# Mutating a nanobody against a calponin-homology domain of fimbrin-3

A tryptophan on a helix is the most distinctive residue of this site, which spans helical surface and neighbouring loop residues. The target is a calponin-homology domain of Arabidopsis thaliana fimbrin-3, and the binder is a 119-residue nanobody.

Target sequence: QSEKGSFVLHINRYLGDDPFLKQFLPLDPDSNDLYELVKDGVLLCKLINIAVPGTIDERAINTKRVLNPWERNENHTLCLNSAKAVGCSVVNIGTQDLAEGRPHLVLGLISQLIKIQL

Starting nanobody: QLQLVESGGGLVQPGGSLRLSCEASGFTFSASNMYWYRQAPGKQRELVAFIDSGGETGYADSVKGRFTISRDNAKNTVYLQMNSLRPEDTAIYYCVTIGVRGGIWGKYWGKGTPVTVSS

Structure prediction before any mutation:
């Protein structure tokens, strides 16, 4: 979708120099790679810190090369709780939805974070 | 202020049992996910068990079937029942939650309670 493409370009622009994420960026805005990258929770936690700097202690984000499901759950819990605190509506989004990379929920959350940033 | 206070650790023989407790304050406990981590000498901290706000639980493979996590929302307390203890369970056990202090979201740790399993 063109909206997904614009979100991918935004992510590439603002997170392209992130020490951990740069190995996965830039994403192709015409691909579905965004939905795979969000599954471990790192991208979304870091996007929250772009939107409102200092929201999440970066040390709390699990950034190991391979995360088990519980470590992913920690990242997604951190994401949803902090997103709510900075003003996102997350009522319909659970940690399992993000772990599965469900497109409409992922895009909805990213849209809200981009609006808070800009 | 968010606080986590563990208790119940001690010295126990192999095959024995211990029950750890963690009293929580300074946040809405019933809405939180709670975790037990441990750190053995010379090793990295590892997740042992978690319980979410809805009561769903998970365990590391190394403790599955021997440890049971539970919560009592009326007492703001999470428990770890440790049965069939082995020397390799020797570690400092930490209560952990994902929360906020001073506007900063993160993982927040208690001081830990030491457990020694030795014959």
């Amino acid at each position: 979708q063109s909206e997904k493409g614009s979100f991918v370009l935004h992510i590439n622009r603002y997170l392209g120099d992130d020490p951990f994420l740069k190995q996965f960026l830039p994403l192709d805005p015409d691909s579905n790679d965004l939905y795979e990258l969000v599954k471990d929770g790192v991208l979304l936690c870091k996007l929250i810190n772009i939107a409102v700097p200092g929201t999440i202690d970066e040390r709390a984000i699990n950034t190991k090369r391979v995360l088990n499901p519980w470590e992913r759950n920690e990242n997604h819990t951190l994401c949803l709780n902090s997103a709510k605190a900075v003003g996102c509506s997350v009522v319909n989004i659970g940690t399992q939805d993000l772990a599965e990379g469900r497109p409409h929920l992922v895009l909805g959350l990213i849209s809200q974070l981009i609006k808070i940033q800009l | 202020q968010l606080q986590l206070v563990e208790s119940g650790g001690g010295l126990v023989q192999p095959g024995g049992s211990l029950r750890l407790s963690c009293e929580a304050s300074g946040f809405t406990f019933s809405a939180s996910n709670m975790y037990w981590y441990r750190q053995a000498p010379g090793k990295q901290r590892e997740l042992v068990a978690f319980i979410d706000s809805g009561g769903e639980t998970g365990y590391a493979d190394s403790v599955k079937g021997r440890f049971t996590i539970s919560r009592d929302n009326a007492k703001n307390t999470v428990y770890l029942q440790m049965n069939s203890l082995r020397p390799e369970d020797t570690a400092i056990y930490y209560c952990v939650t994902i929360g906020v202090r001073g506007g900063i979201w993160g993982k927040y740790w208690g001081k830990g309670t030491p457990v020694t399993v030795s014959s």

All structures here, and all calls on whether a mutation helps, hurts or changes nothing, are computed rather than measured. Numbering runs sequentially along each chain and follows no antibody scheme. Mutations are always in the nanobody, and each candidate is built from and compared with the working design, meaning the best one so far.

## S32A and W105F

S32 in CDR1 has no stable target contact. W105 in CDR3 forms backbone-to-backbone hydrogen bonds with target T55 and D57, and rests against T55, I56, N81, S82 and A85. The variant's predicted grip is about the same as before, so neither mutation is kept.

A32 is also out of contact, while F105 keeps everything except the packing against T55. Nanobody Y35 gains a hydrogen bond to target N73. A smaller nonpolar ring seems tolerable at 105, at least in this pairing.

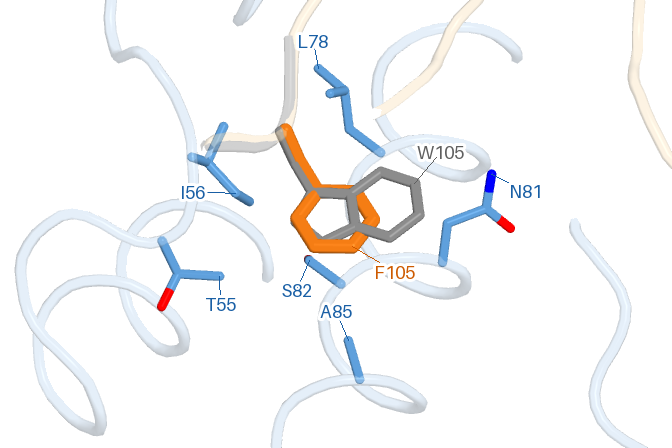
W105F beside target T55, I56, N81, S82 and A85, with the old side chain gray, the new one orange and target residues blue. Dashes in these pictures mark polar contacts in a single prediction; the description keeps to bonds found in a majority of the models.

## K107F

K107 in CDR3 lies against target A60, hydrogen-bonds to N62 and forms a salt bridge with E74. After K107F, the binder is predicted to bind far more loosely. No reliable pose emerges, but a phenyl ring offers neither charge nor a hydrogen-bond donor, which probably explains the loss.

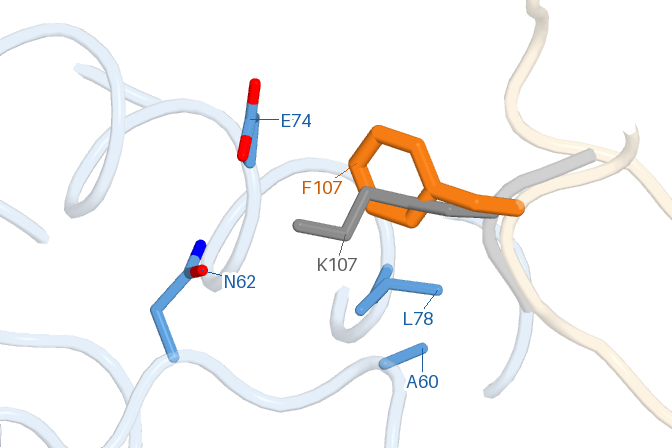
K107F with target A60, N62, E74 and L78.

## G58T

G58 in CDR2 only grazes target W70. The computed binding outlook for G58T is positive, and this becomes the working design.

T58 now sits against W70, plausibly giving the indole a surface that glycine cannot supply. The gain comes even though nanobody N33 loses its hydrogen bond to target T77, and K107 its packing against target A60.

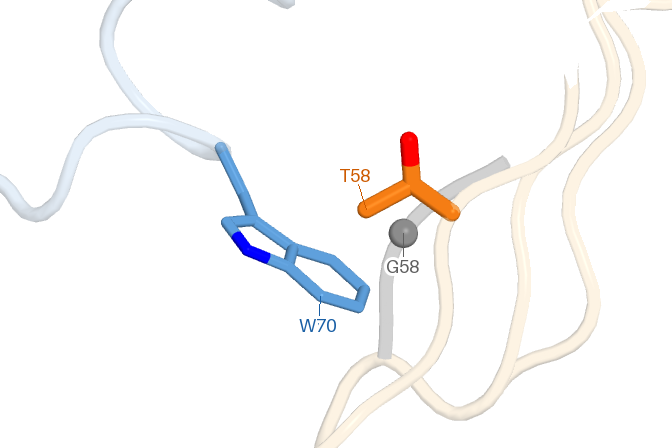
G58T next to target W70.

## I98H and G106F

In CDR3, I98 nestles against target E74, T77 and L78, while G106 brushes A60 and L78. The prediction flags a large affinity loss for the pair, with no dependable pose. Histidine may be too polar for the isoleucine's place, or phenylalanine too bulky for the glycine's, but the effects cannot be separated.

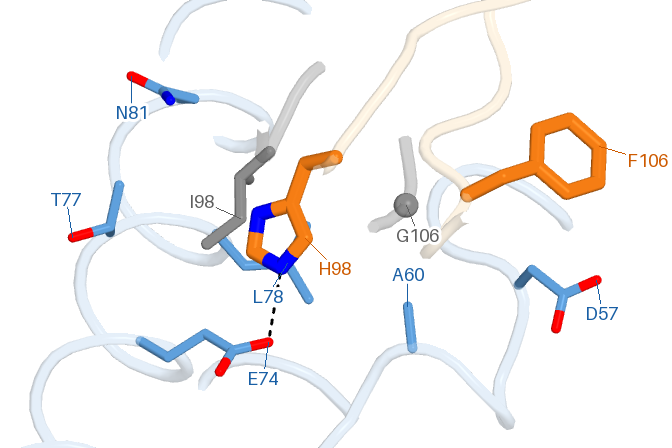
I98H and G106F among target D57, A60, E74, T77 and L78.

## F50S and K107N

In the working design, F50 in CDR2 lightly touches target N73, and K107 pairs with target E74. This variant's modelled grip is far looser, and its placement is uncertain. An aromatic ring and a salt bridge disappear together, so either loss could be responsible.

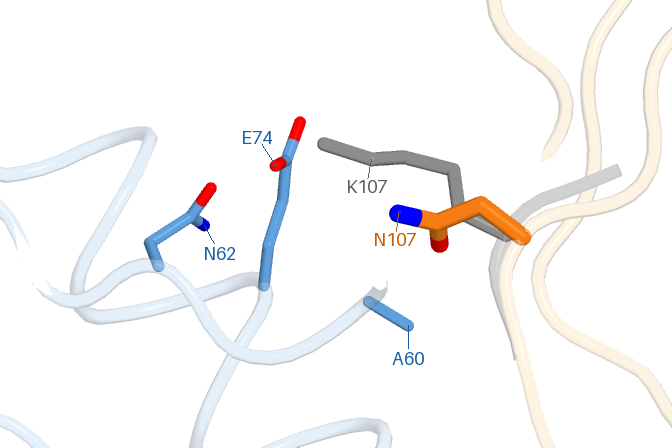
K107N near target A60, N62 and E74.

## G106R

This candidate changes only G106, with its faint contact to target A60 and L78. After G106R, the binder is expected to bind much more weakly. There is no trustworthy pose to inspect, though arginine may simply need more room than this part of the interface offers.

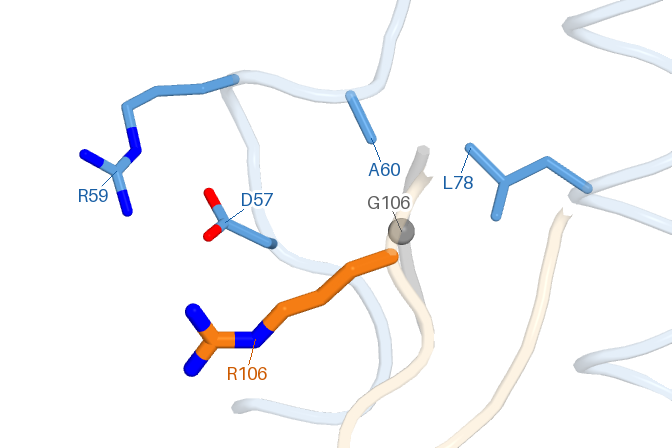
G106R with target D57, R59, A60 and L78.

## G106S

The same glycine, still skimming target A60 and L78, now becomes serine. The predicted outlook is positive, and G106S joins G58T in the working design.

S106 lies against target D57 and hydrogen-bonds to it, while nanobody K107 regains its packing against target A60. Serine appears small enough to fit while offering a hydroxyl, a natural partner for aspartate.

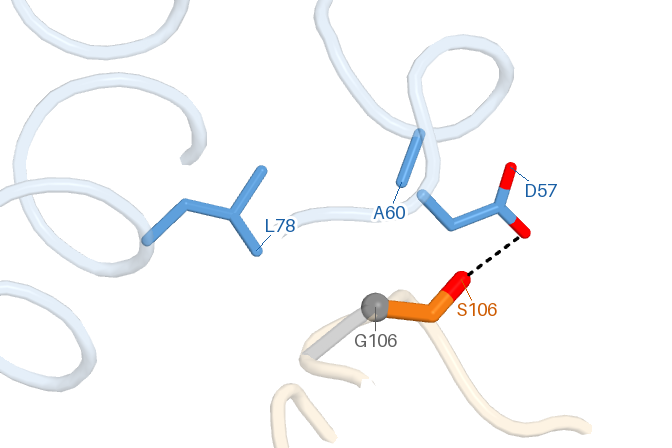
G106S with target D57, A60 and L78.

## W105Y

W105 currently makes its backbone bonds to target T55 and D57 and covers I56, N81, S82 and A85. W105Y is flagged for a predicted affinity loss, so tryptophan stays.

Y105 keeps the same partners, so the contacts do not explain the drop. Since phenylalanine seems tolerated alongside S32A, the added hydroxyl may matter more than ring size.

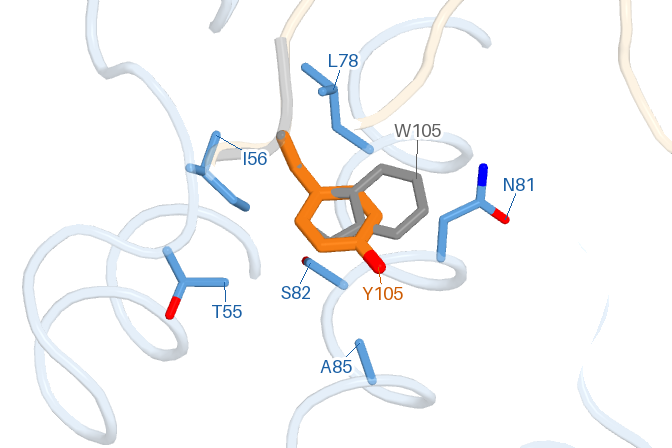
W105Y against target T55, I56, N81, S82 and A85.

## Y35H and S106R

Y35 in CDR1 leans on target E74, and S106 holds its hydrogen bond to target D57. The double mutant's computed grip is far looser, and no convincing pose is found. Arginine at 106 has already fared badly alone and could account for this, leaving the effect of Y35H unknown.

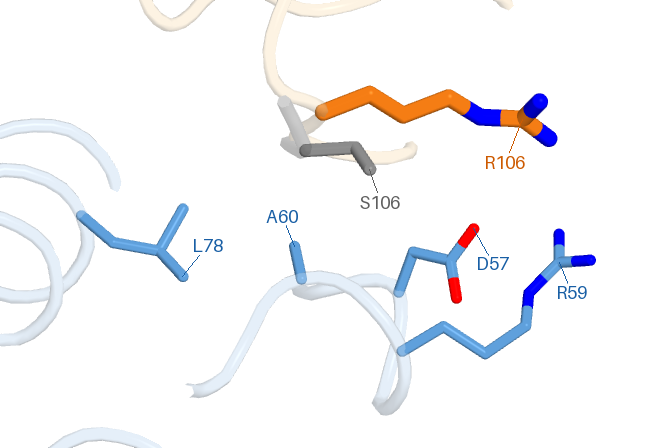
S106R near target D57, R59, A60 and L78.

## K107N

K107, which engages target A60, N62 and E74, now becomes asparagine with no accompanying mutation. After K107N, predicted binding is far weaker, and the complex cannot be modelled with confidence. Asparagine can still form hydrogen bonds, which suggests that polarity is not enough without lysine's charge or reach.

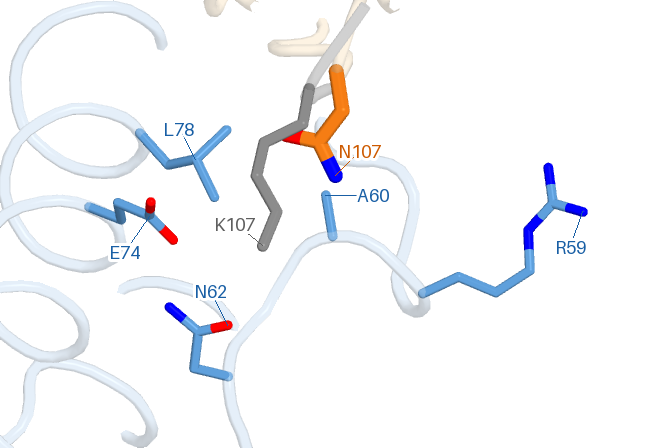
K107N laid onto the earlier design's pose, near target A60, N62 and E74.

## W105E

Glutamate replaces W105, whose ring spans target I56, N81, S82 and A85. The modelled outlook is strongly negative, with no settled pose. A likely reason is that a carboxylate is costly to pull out of water and replaces little of the indole's packing surface.

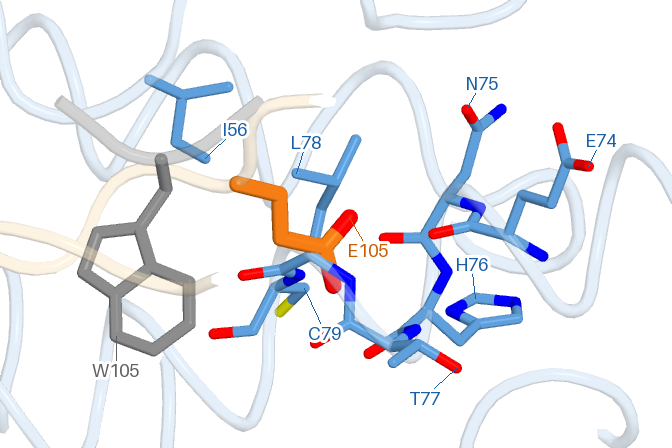
W105E overlaid on the earlier design's pose, with target I56, E74, T77 and L78.

## I104G and W105Y

I104 in CDR3 rests on target D57, while W105 pairs with the backbone of T55 and D57 and packs against I56 and the nearby helix. The calculation flags a large affinity loss and gives no reliable pose.

The drop exceeds that for W105Y alone, which implicates I104G in this combination. Glycine removes a packing side chain and may also loosen the loop.

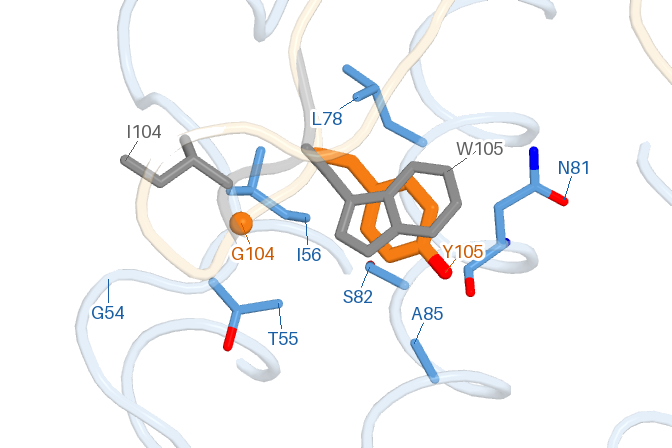
I104G and W105Y laid onto the earlier design's pose, near target G54, T55, I56, N81 and S82.

## T28D and S53P

Neither T28 in CDR1 nor S53 in CDR2 has a lasting contact with the target. The variant's predicted grip is tighter than before, and both mutations enter the working design.

D28 and P53 make no steady contact either, so the interface offers no explanation. Proline might stiffen CDR2, but neither mutation can be credited individually.

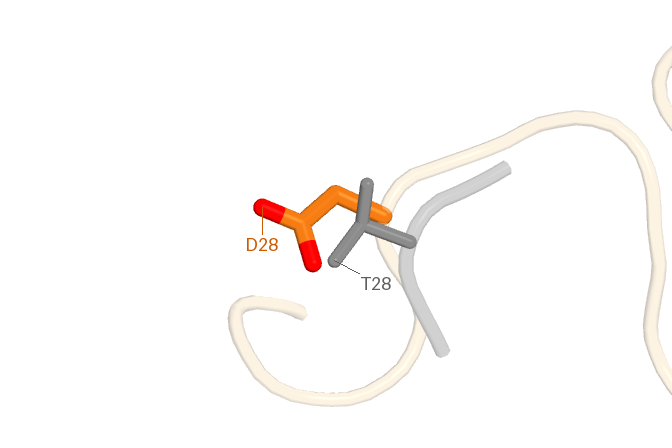
T28D, with no target residue close enough to draw.

## E56G

Nanobody E56, in CDR2, has no regular partner on the target. After E56G, the binder is expected to bind about as before, and the mutation is not kept. G56 also lacks a partner, so this side chain probably contributes little.

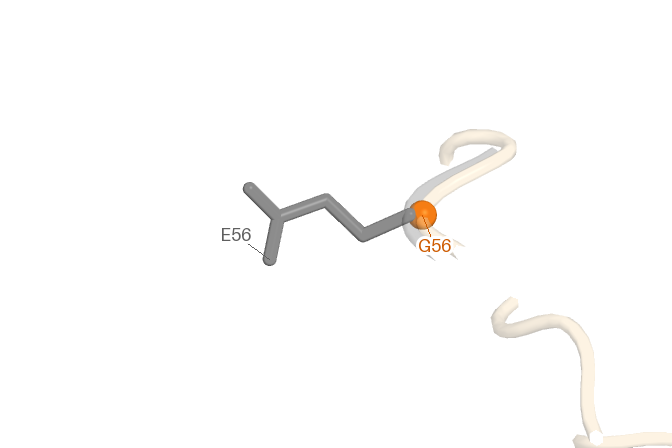
E56G, with no target residue near enough to show.

## W105H and K107E

W105 lies between target I56 and the helix carrying N81, S82 and A85, while K107 bonds to target N62 and E74. The computed outlook is strongly negative, and the pose is unresolved. Reversing the charge at 107 would be expected to repel E74, though histidine's share of the loss is unknown.

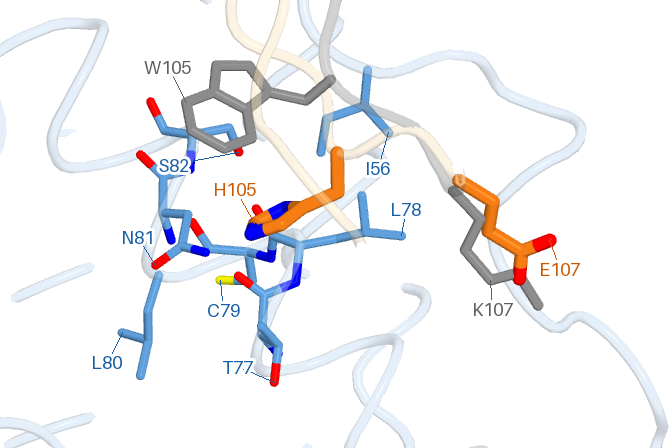
W105H and K107E overlaid on the earlier design's pose, with target I56, L78, N81 and S82.

## S106D

S106 touches and hydrogen-bonds to target D57. S106D draws a flag for a large predicted affinity loss.

D106 still sits against D57, but the hydrogen bond is gone and the negative charges are close together. Repulsion is the likely cause.

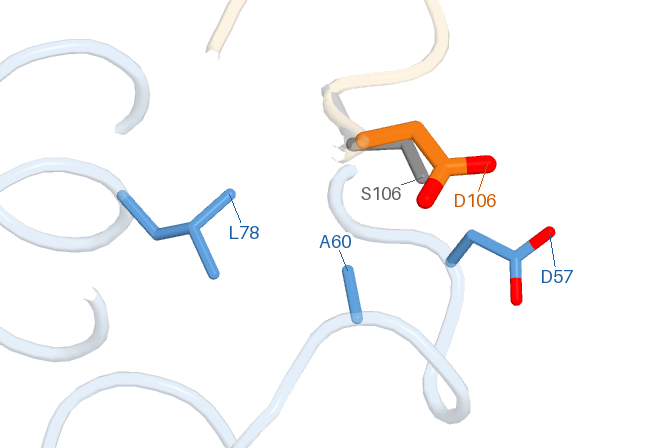
S106D beside target D57, A60 and L78.

## N33T and W105T

N33 in CDR1 just reaches target N73 and T77, and W105 has its backbone bonds and its packing with target I56, N81, S82 and A85. This variant's modelled grip is looser, so the working design stands.

T33 has no stable contact. T105 keeps the backbone bonds, touches target I56 and L78 and hydrogen-bonds to S82, while nanobody I98 gains a backbone hydrogen bond to target N81. The new bonds may not repay the loss of a broad ring, although N33T could also contribute.

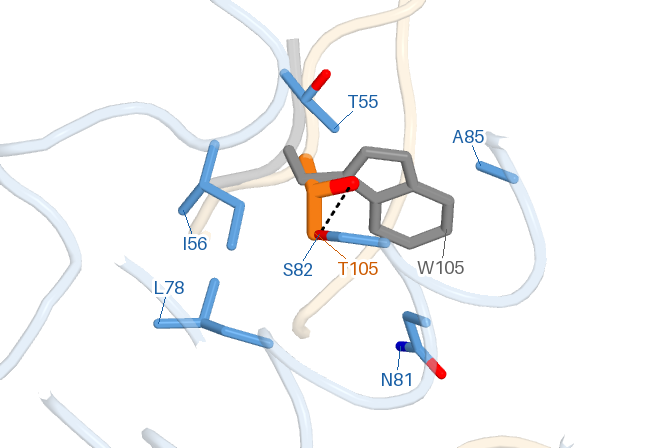
W105T among target T55, I56, L78, N81 and S82.

## I98V and G103Y

I98 contacts target E74, T77 and L78, and G103 in CDR3 skims G54 and T55. After these mutations, the binder is predicted to bind far more loosely, and neither is kept.

V98 retains T77 and L78 but loses E74, while Y103 still only skims G54 and T55. Reduced packing at 98 or lost glycine flexibility at 103 could each be the cause.

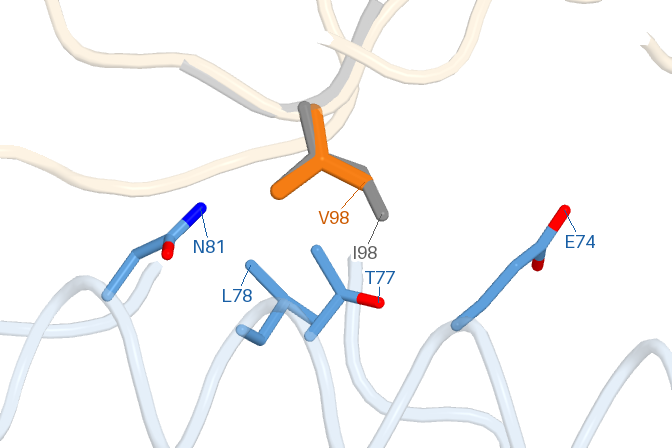
I98V with target E74, T77, L78 and N81.

## The design with T28D, S53P, G58T and G106S

The best design overall carries these four mutations. It is predicted to bind far better than the starting nanobody, and its interface is modelled with confidence.

Final nanobody: QLQLVESGGGLVQPGGSLRLSCEASGFDFSASNMYWYRQAPGKQRELVAFIDPGGETTYADSVKGRFTISRDNAKNTVYLQMNSLRPEDTAIYYCVTIGVRGGIWSKYWGKGTPVTVSS

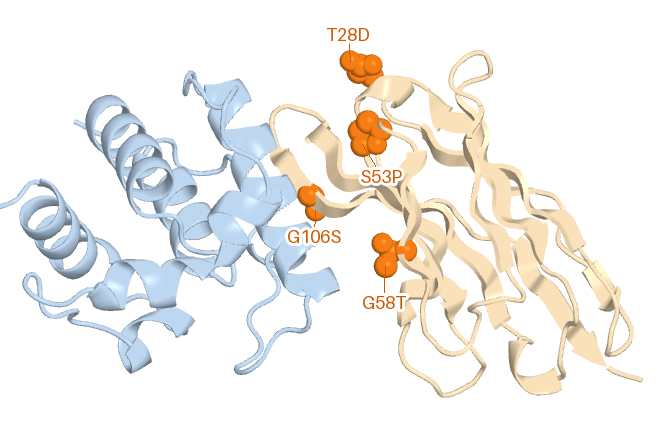
The final complex, with the target pale blue, the binder pale orange and side chains that differ from the start as orange spheres.

The predictions favor a binder that surrounds target E74. Nanobody K107 supplies the salt bridge and also bonds to target N62, framework Y37 adds a hydrogen bond, and Y35 and I98 provide packing. Target W70 is met by nanobody L47, F50 and T58, with threonine preferred over glycine at 58.

Along the target's T55 to D57 loop, the models favor backbone pairing and a broad, largely nonpolar ring at nanobody position 105, either tryptophan or possibly phenylalanine. It is best flanked by isoleucine at 104 and a small hydrogen-bonding serine at 106. D28 and P53 are favored as a pair, for reasons that remain unclear.

The same predictions argue against replacing K107, putting tyrosine or glutamate at 105, or putting arginine or aspartate at 106. Changes to I98 also call for caution, although they appear here only alongside other mutations.